# Substitutions in a nanobody directed at ribosomal protein uL18

A helical leucine, set among glutamate and lysine side chains, marked the site on the target, large ribosomal subunit protein uL18. All structures and outcomes described here came from model predictions, and none was measured experimentally.

Target sequence: MIIKPSRNELRKKRHLRVRKKVFGTPERPRLNVYKSLKHIYAQIIDDTKGHTLVSASTLDPELRDVAKGANKQSAKLVGELIAKRALEKGIKDVVFDRGGYLYHGVVKELADAARQAGLNF

Starting nanobody: QVQLVESGGGLVQAGGSLRLSCTASGRTSGLRDVAWFRQAPGKERDRVSAIYFLSDLTWYHDSVKGRFTISRDNAKNTVYLQMNSLKPEDTAVYYCAAAKFPAGNSPEGYDYWGQGTQVTVSS

Predicted structure:
């Protein structure tokens, strides 16, 4: 019996290819997106140190009462919150890492909301 | 920068209705979240309802769910709180608050505040 890779395993392989082209520095850290079945996560990462500088998710107290599910509406909220937290730390310029996802739907909505809230990428 | 003005408060009998308005002026284009808070004497300010402009989501505290409705009219830069089936427990000063980014239940997350409008619900 041949066992096919899961969709998440295929996403991880695509993400490795993206990571060859996307590297976060202190001056332009990496904005990364991950979504699970129920939640959306964003991180801004300094790859020179392997440090997460800021993060935001649908689990944050600011969002959890209204952000139900890993959908476009929740993505907009997470995008706004990650941008707020980045700007509070003086981070304006990022390099976007779509996380091995296609650039549409939830991922696109998060990116668009982050840009509208003041991140440059 | 942004000024918020509430109106529509007053005295009403239990079971009655009121509509509060919150009109924003100034540099309003960056606002993302508008909420109504209320504060009874000796109590903390508690969030009653919120509307999130980018996502179009609305939120209601359990104590008002089904009785209160938040809405907006972008042409008038106004957010409304329709309050139906009012109870004496709803008596409070109601405040409009706005934020540039999604904020939660904490008043500290809101950048701009109105002066408040008194709502009094008699038995």
């Amino acid at each position: 019996m041949i066992i096919k890779p899961s969709r998440n395993e295929l996403r991880k392989k695509r993400h490795l290819r993206v990571r060859k082209k996307v590297f976060g520095t202190p001056e332009r850290p990496r904005l990364n997106v991950y979504k699970s079945l129920k939640h959306i996560y964003a991180q801004i990462i300094d790859d020179t140190k392997g440090h997460t500088l800021v993060s935001a998710s649908t689990l944050d107290p600011e969002l959890r009462d209204v952000a139900k599910g890993a959908n476009k509406q929740s993505a907009k909220l997470v995008g706004e919150l990650i941008a707020k937290r980045a700007l509070e730390k003086g981070i304006k310029d990022v390099v976007f890492d779509r996380g091995g996802y296609l650039y549409h739907g939830v991922v696109k909505e998060l990116a668009d909301a982050a840009r509208q809230a003041g991140l440059n990428f | 920068q942004v000024q918020l003005v509430e109106s529509g408060g007053g005295l009403v009998q239990a079971g009655g209705s009121l509509r509060l308005s919150c009109t924003a002026s100034g540099r309003t284009s960056g606002l993302r979240d508008v909420a109504w808070f209320r504060q009874a004497p000796g109590k903390e300010r508690d969030r009653v309802s919120a509307i999130y402009f980018l996502s179009d989501l609305t939120w209601y505290h359990d104590s008002v769910k089904g009785r209160f409705t938040i809405s907006r009219d972008n042409a008038k830069n106004t957010v409304y709180l329709q309050m139906n089936s009012l109870k004496p427990e709803d008596t409070a000063v109601y405040y409009c608050a706005a934020a540039k980014f999604p904020a939660g239940n904490s008043p500290e997350g809101y950048d701009y505040w109105g002066q408040g409008t008194q709502v009094t619900v008699s038995s």

Numbering ran sequentially along each chain, without an antibody scheme. That leucine, target Leu77, initially met binder Tyr52 and Leu57 from CDR2 and Pro102 from CDR3. Each nanobody variant was built on, and compared with, the best design so far, termed the reference.

## L54W + G104T

Leu54 in CDR2 lay against target Lys76, Glu80 and Ala113, while Gly104 in CDR3 grazed target Glu62. The pair was predicted to be strongly deleterious. No reliable binding mode emerged, so crowding by either larger side chain was only a possible explanation.

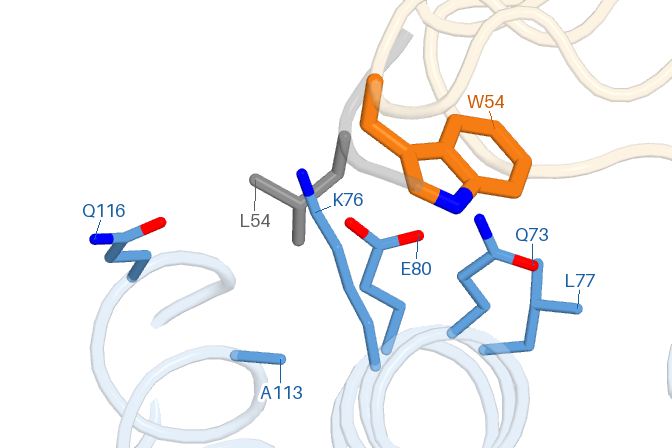
L54W is shown with the old side chain in gray, the new in orange, and target Gln73, Lys76, Leu77, Glu80, Ala113 and Gln116 in blue. The close-ups each come from a single predicted structure, whose polar contacts are dashed; the description keeps to bonds found in a majority of the models.

## R32D + N105P

Arg32 in CDR1 formed a salt bridge with target Glu80, and Asn105 in CDR3 hydrogen-bonded to target Asp65. Predicted to be beneficial, this variant became the reference.

Asp32 touched Glu80 despite their like charges, and Pro105 only brushed target Pro61 and Asp65. Elsewhere, framework Arg47 gained a salt bridge to Asp65, and binder Ser55 and Phe101 reached target Leu77 and Glu80, respectively. These indirect gains may have outweighed the local losses.

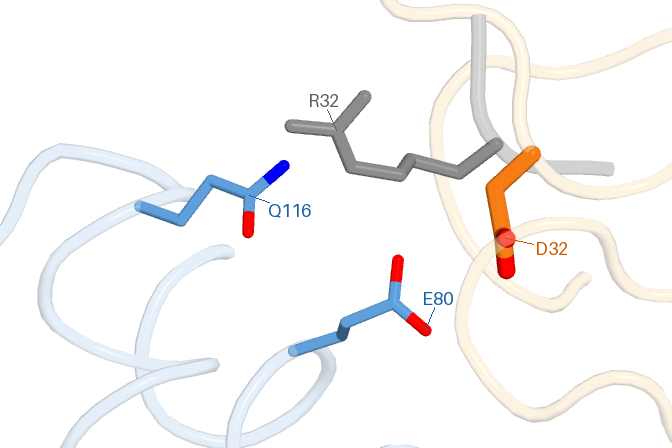
R32D is shown beside target Glu80 and Gln116.

## Y52V + F101D + P105W

Tyr52 rested on target Val66 and Leu77, Phe101 in CDR3 met target Glu80, Lys84 and Ala117, and Pro105 skimmed target Pro61 and Asp65. The combination was predicted to be severely damaging, and no dependable complex was obtained. Removing two aromatic rings and placing an acid near Glu80 were plausible causes, although the added tryptophan could not be excluded.

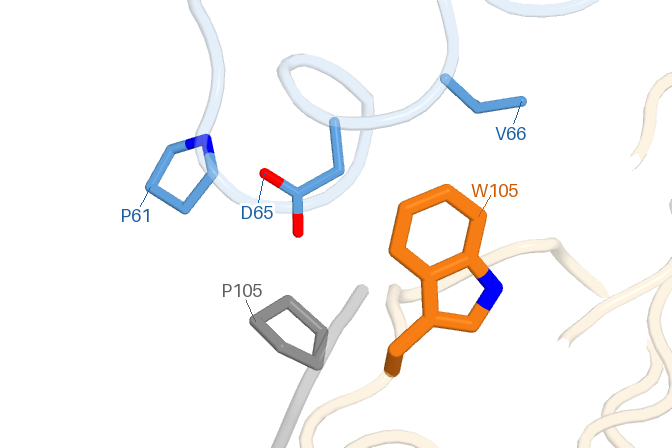
P105W is overlaid on the earlier pose, near target Pro61, Asp65 and Val66.

## D33M + S55A + E108H

Ser55 in CDR2 made a backbone hydrogen bond to target Gln73 and contacted that residue, Lys76 and Leu77. Binder Asp33 (CDR1) and Glu108 (CDR3) had no persistent partners. Together the substitutions were predicted to be advantageous, and all were carried forward.

Ala55 kept the hydrogen bond and the Leu77 contact, and binder Asp56 added a backbone bond to Gln73. Met33 and His108 remained off the interface, while binder Asp32 and Phe101 lost some packing. Firmer anchoring at Gln73, or less negative charge facing an acid-rich site, may have helped.

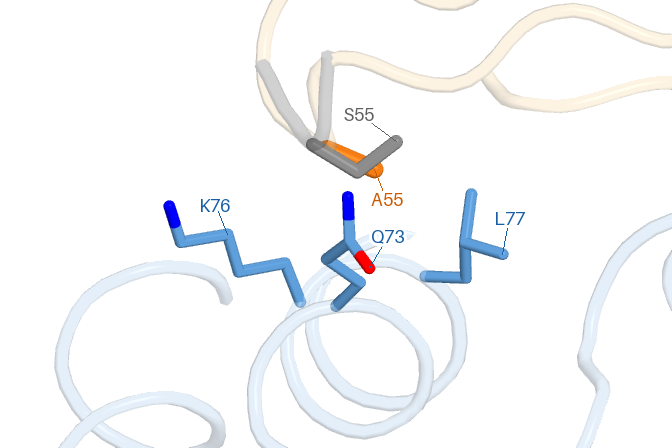
S55A is shown with target Gln73, Lys76 and Leu77.

## L54D + F101Y + G104E

In the reference, Leu54 contacted target Glu80 and Ala113, Phe101 lay along target Lys84, and Gly104 grazed target Pro61 and Glu62. A strongly deleterious effect was predicted. The nanobody could not be placed with confidence, perhaps because two new carboxylates would have faced target glutamates.

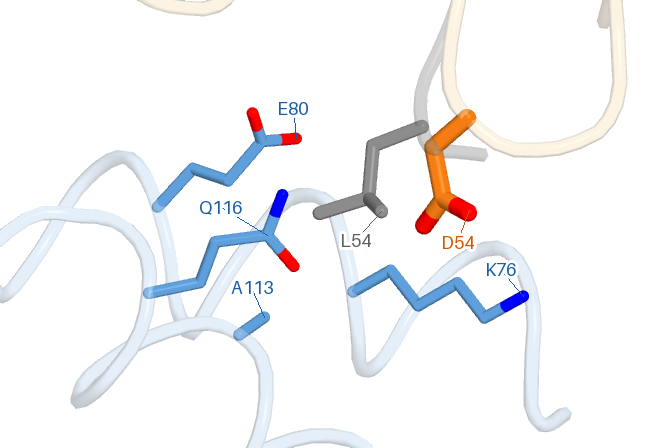
L54D is overlaid on the earlier pose, among target Lys76, Glu80, Ala113 and Gln116.

## D32Y + A55L

Asp32 sat near the like charge of target Glu80, while Ala55 bonded through its backbone to target Gln73 and touched Leu77. These substitutions were predicted to be highly damaging. No credible pose was found. Both added bulk, and a leucine may have fitted poorly where the CDR2 backbone closely approached the helix.

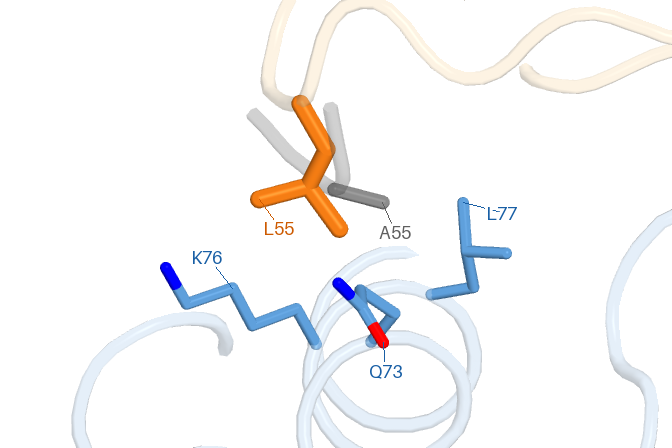
A55L is shown against target Gln73, Lys76 and Leu77.

## D32S + P105S

Asp32 still faced target Glu80, and Pro105 made glancing contact with target Pro61 and Asp65. The two serines were predicted to be beneficial and entered the reference.

Ser32 hydrogen-bonded to Glu80, Ser105 scarcely reached Asp65, and binder Ala55 gained packing against target Gln73. Exchanging a repelling carboxylate for a hydroxyl donor was a likely reason, although neither substitution was tested alone.

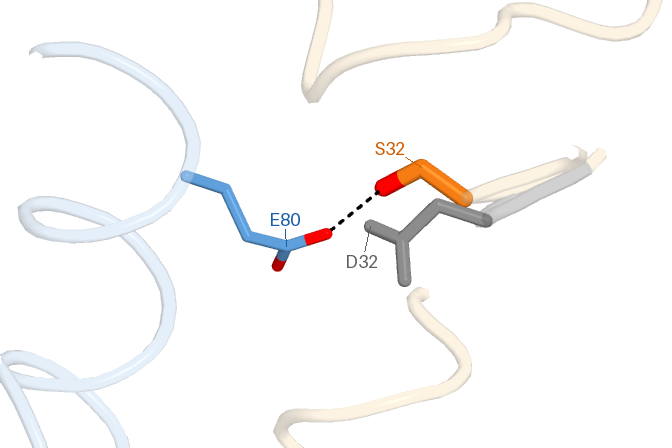
D32S is shown next to target Glu80.

## V34M + A99S

Neither Val34 in CDR1 nor Ala99 in CDR3 touched the target consistently. Their replacement was predicted to be neutral, and the reference was kept. The new side chains also lacked steady contacts, which probably explained the result.

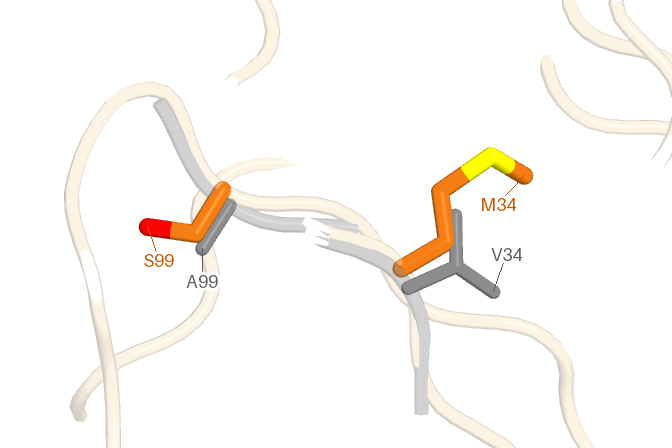
V34M and A99S are shown with no target residue near enough to draw.

## Y52L + L57R

Tyr52 covered target Val66 and Leu77, and Leu57 lay against target Val66 and Gln73. This variant was predicted to be markedly deleterious.

Leu52 retained both partners, and Arg57 touched Gln73 and hydrogen-bonded to the Val66 backbone. However, binder Asp56 lost its bond to Gln73, and binder Pro102 left Leu77. A smaller side chain and a charged one may have sealed this hydrophobic patch less well.

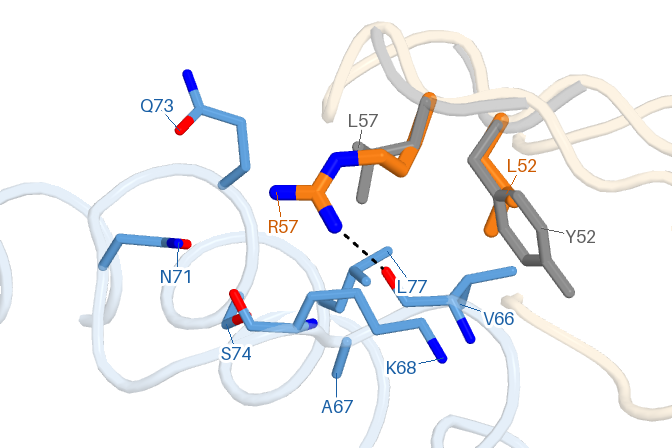
Y52L and L57R are shown with target residues including Val66, Gln73 and Leu77.

## L57F + G104N + S105T

Leu57 contacted target Val66 and Gln73, whereas Gly104 and Ser105 only skirted the target loop bearing Pro61, Glu62 and Asp65. The set was predicted to be severely damaging.

Asn104 hydrogen-bonded to the backbone of Pro61 and Glu62, and Thr105 remained marginal. Phe57 exchanged Val66 for target Leu77, and binder Arg47 and Ala55 lost their salt bridge and hydrogen bond, respectively. The new loop contacts may have come at the expense of more useful anchors.

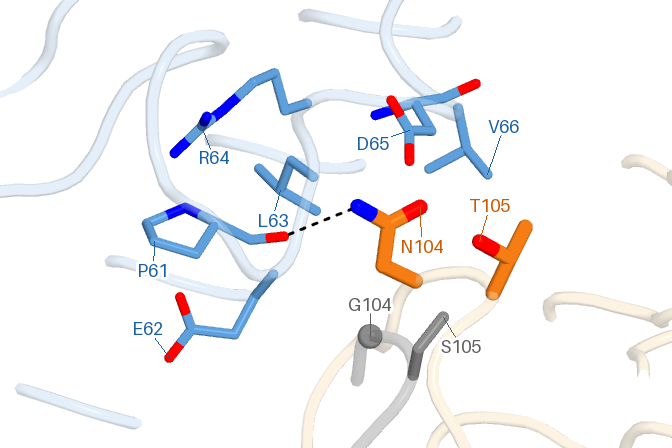
G104N and S105T are shown along target residues Pro61 to Val66.

## L57H + P102R

Pro102 nestled among target Leu63, Leu77 and Glu80, and Leu57 met target Val66 and Gln73. Replacing both was predicted to be strongly deleterious.

The nanobody adopted a different pose, with His57 hydrogen-bonding to target Asp46 and His51, and Arg102 to the backbone of target Pro26 and Gly90. The original nonpolar patch presumably could not accommodate this more polar pair.

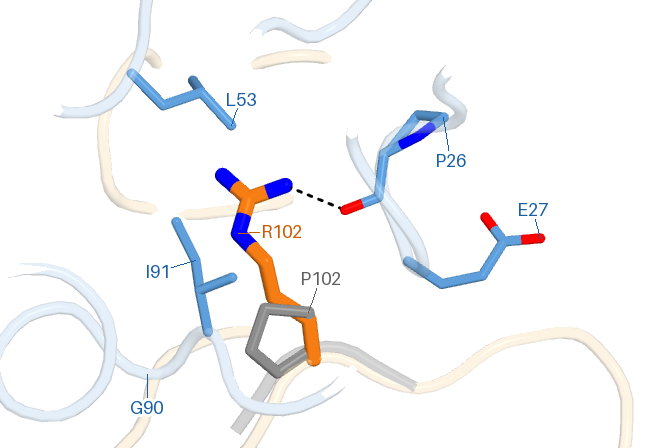
P102R is shown near target Pro26, Glu27, Gly90 and Ile91, with the old binder overlaid on the new pose.

## L54Y + S105R

Leu54 lay against target Lys76, Glu80 and Ala113, and Ser105 brushed target Asp65. The pair was predicted to be tolerated, with no clear gain, and was not retained.

Tyr54 kept the leucine's partners and added target Gln116, suggesting room for a ring. Arg105 formed a salt bridge with Asp65 as binder Arg47 lost its own, so one ion pair apparently just replaced another.

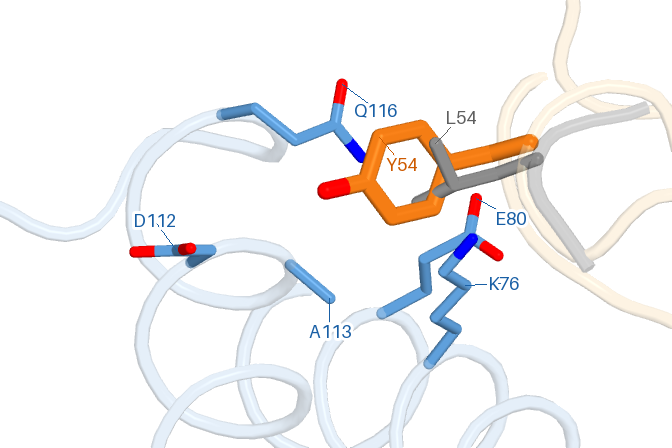
L54Y is shown with target Lys76, Glu80, Asp112, Ala113 and Gln116.

## L57M + W59H + F101S

Leu57 touched target Val66 and Gln73, Trp59 in CDR2 leaned on target Asp65, and Phe101 on target Lys84. The variant was predicted to be deleterious.

Each replacement kept those partners, but binder Arg47 lost its salt bridge and binder Ala55 its hold on Gln73. Those losses, or the reduced aromatic surface, may have outweighed new contacts such as that of Met57 with target Leu77.

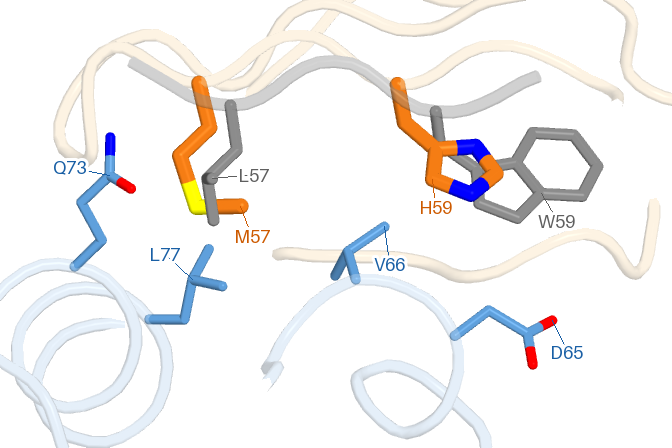
L57M and W59H are shown beside target Asp65, Val66, Gln73 and Leu77.

## F101P + P102T + S105Y

Within CDR3, Phe101 met target Lys84, Pro102 contacted target Leu63, Leu77 and Glu80, and Ser105 grazed target Asp65. Prediction marked these changes as highly damaging.

Pro101 touched target Glu88 instead, Thr102 retained only Leu63, and Tyr105 hardly engaged Asp65. Binder Asp56 also lost its bond to target Gln73. Moving the proline probably reshaped the loop and loosened its fit.

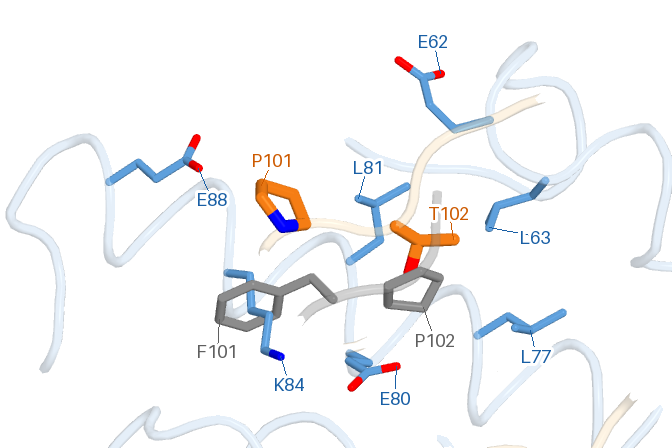
F101P and P102T are shown with target residues including Leu63, Leu77, Glu80, Lys84 and Glu88.

## Y52S + L57G + G104D

Tyr52 and Leu57 shared target Val66 and reached target Leu77 and Gln73, respectively, while Gly104 skimmed target Pro61 and Glu62. The substitutions were predicted to be strongly deleterious. No trustworthy complex resulted, plausibly because CDR2 lost much of its hydrophobic surface while an acid was introduced near Glu62.

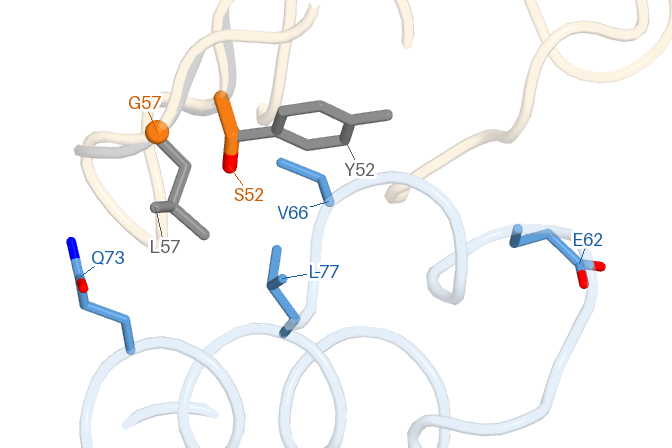
Y52S and L57G are overlaid on the earlier pose, near target Glu62, Val66, Gln73 and Leu77.

## R32S + D33M + S55A + N105S + E108H

The best design was the reference established by D32S + P105S. Its accumulated substitutions were predicted to be strongly beneficial relative to the start, and its interface was modelled with confidence.

Final nanobody: QVQLVESGGGLVQAGGSLRLSCTASGRTSGLSMVAWFRQAPGKERDRVSAIYFLADLTWYHDSVKGRFTISRDNAKNTVYLQMNSLKPEDTAVYYCAAAKFPAGSSPHGYDYWGQGTQVTVSS

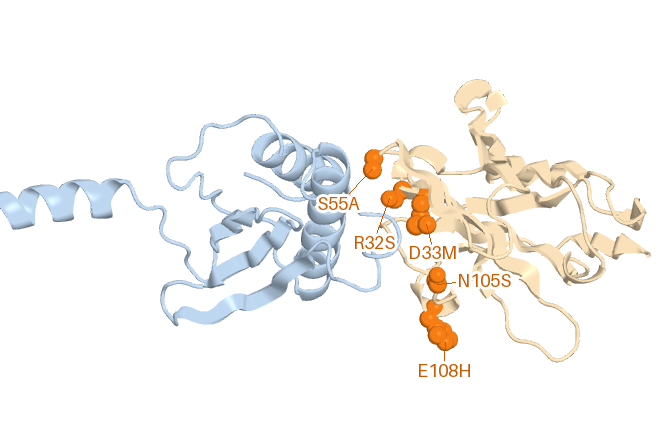
The final complex is shown with the target in pale blue, the binder in pale orange, and side chains differing from the start as orange spheres.

The predictions favored nonpolar cover for target Leu63, Val66 and Leu77, supplied by binder Tyr52, Leu57 and Pro102. Around this core, aromatic binder residues Trp59 and Phe101 met target Asp65 and Lys84, and binder position 54 accepted leucine or, alongside S105R, tyrosine. The favored polar anchors were a small hydrogen-bond donor at binder position 32 for target Glu80, framework Arg47 for target Asp65, and the backbone of a compact Ala55 and its neighbor Asp56 for target Gln73.

The predictions disfavored shrinking the core or making it polar, adding acids near target glutamates at binder positions 54, 101 and 104, and enlarging positions 32 and 55 together. Every variant that replaced binder Tyr52, Leu57, Phe101, Pro102 or Gly104 fared worse, although none isolated a single substitution. Preserving these residues was favored over adding hydrogen bonds at their expense.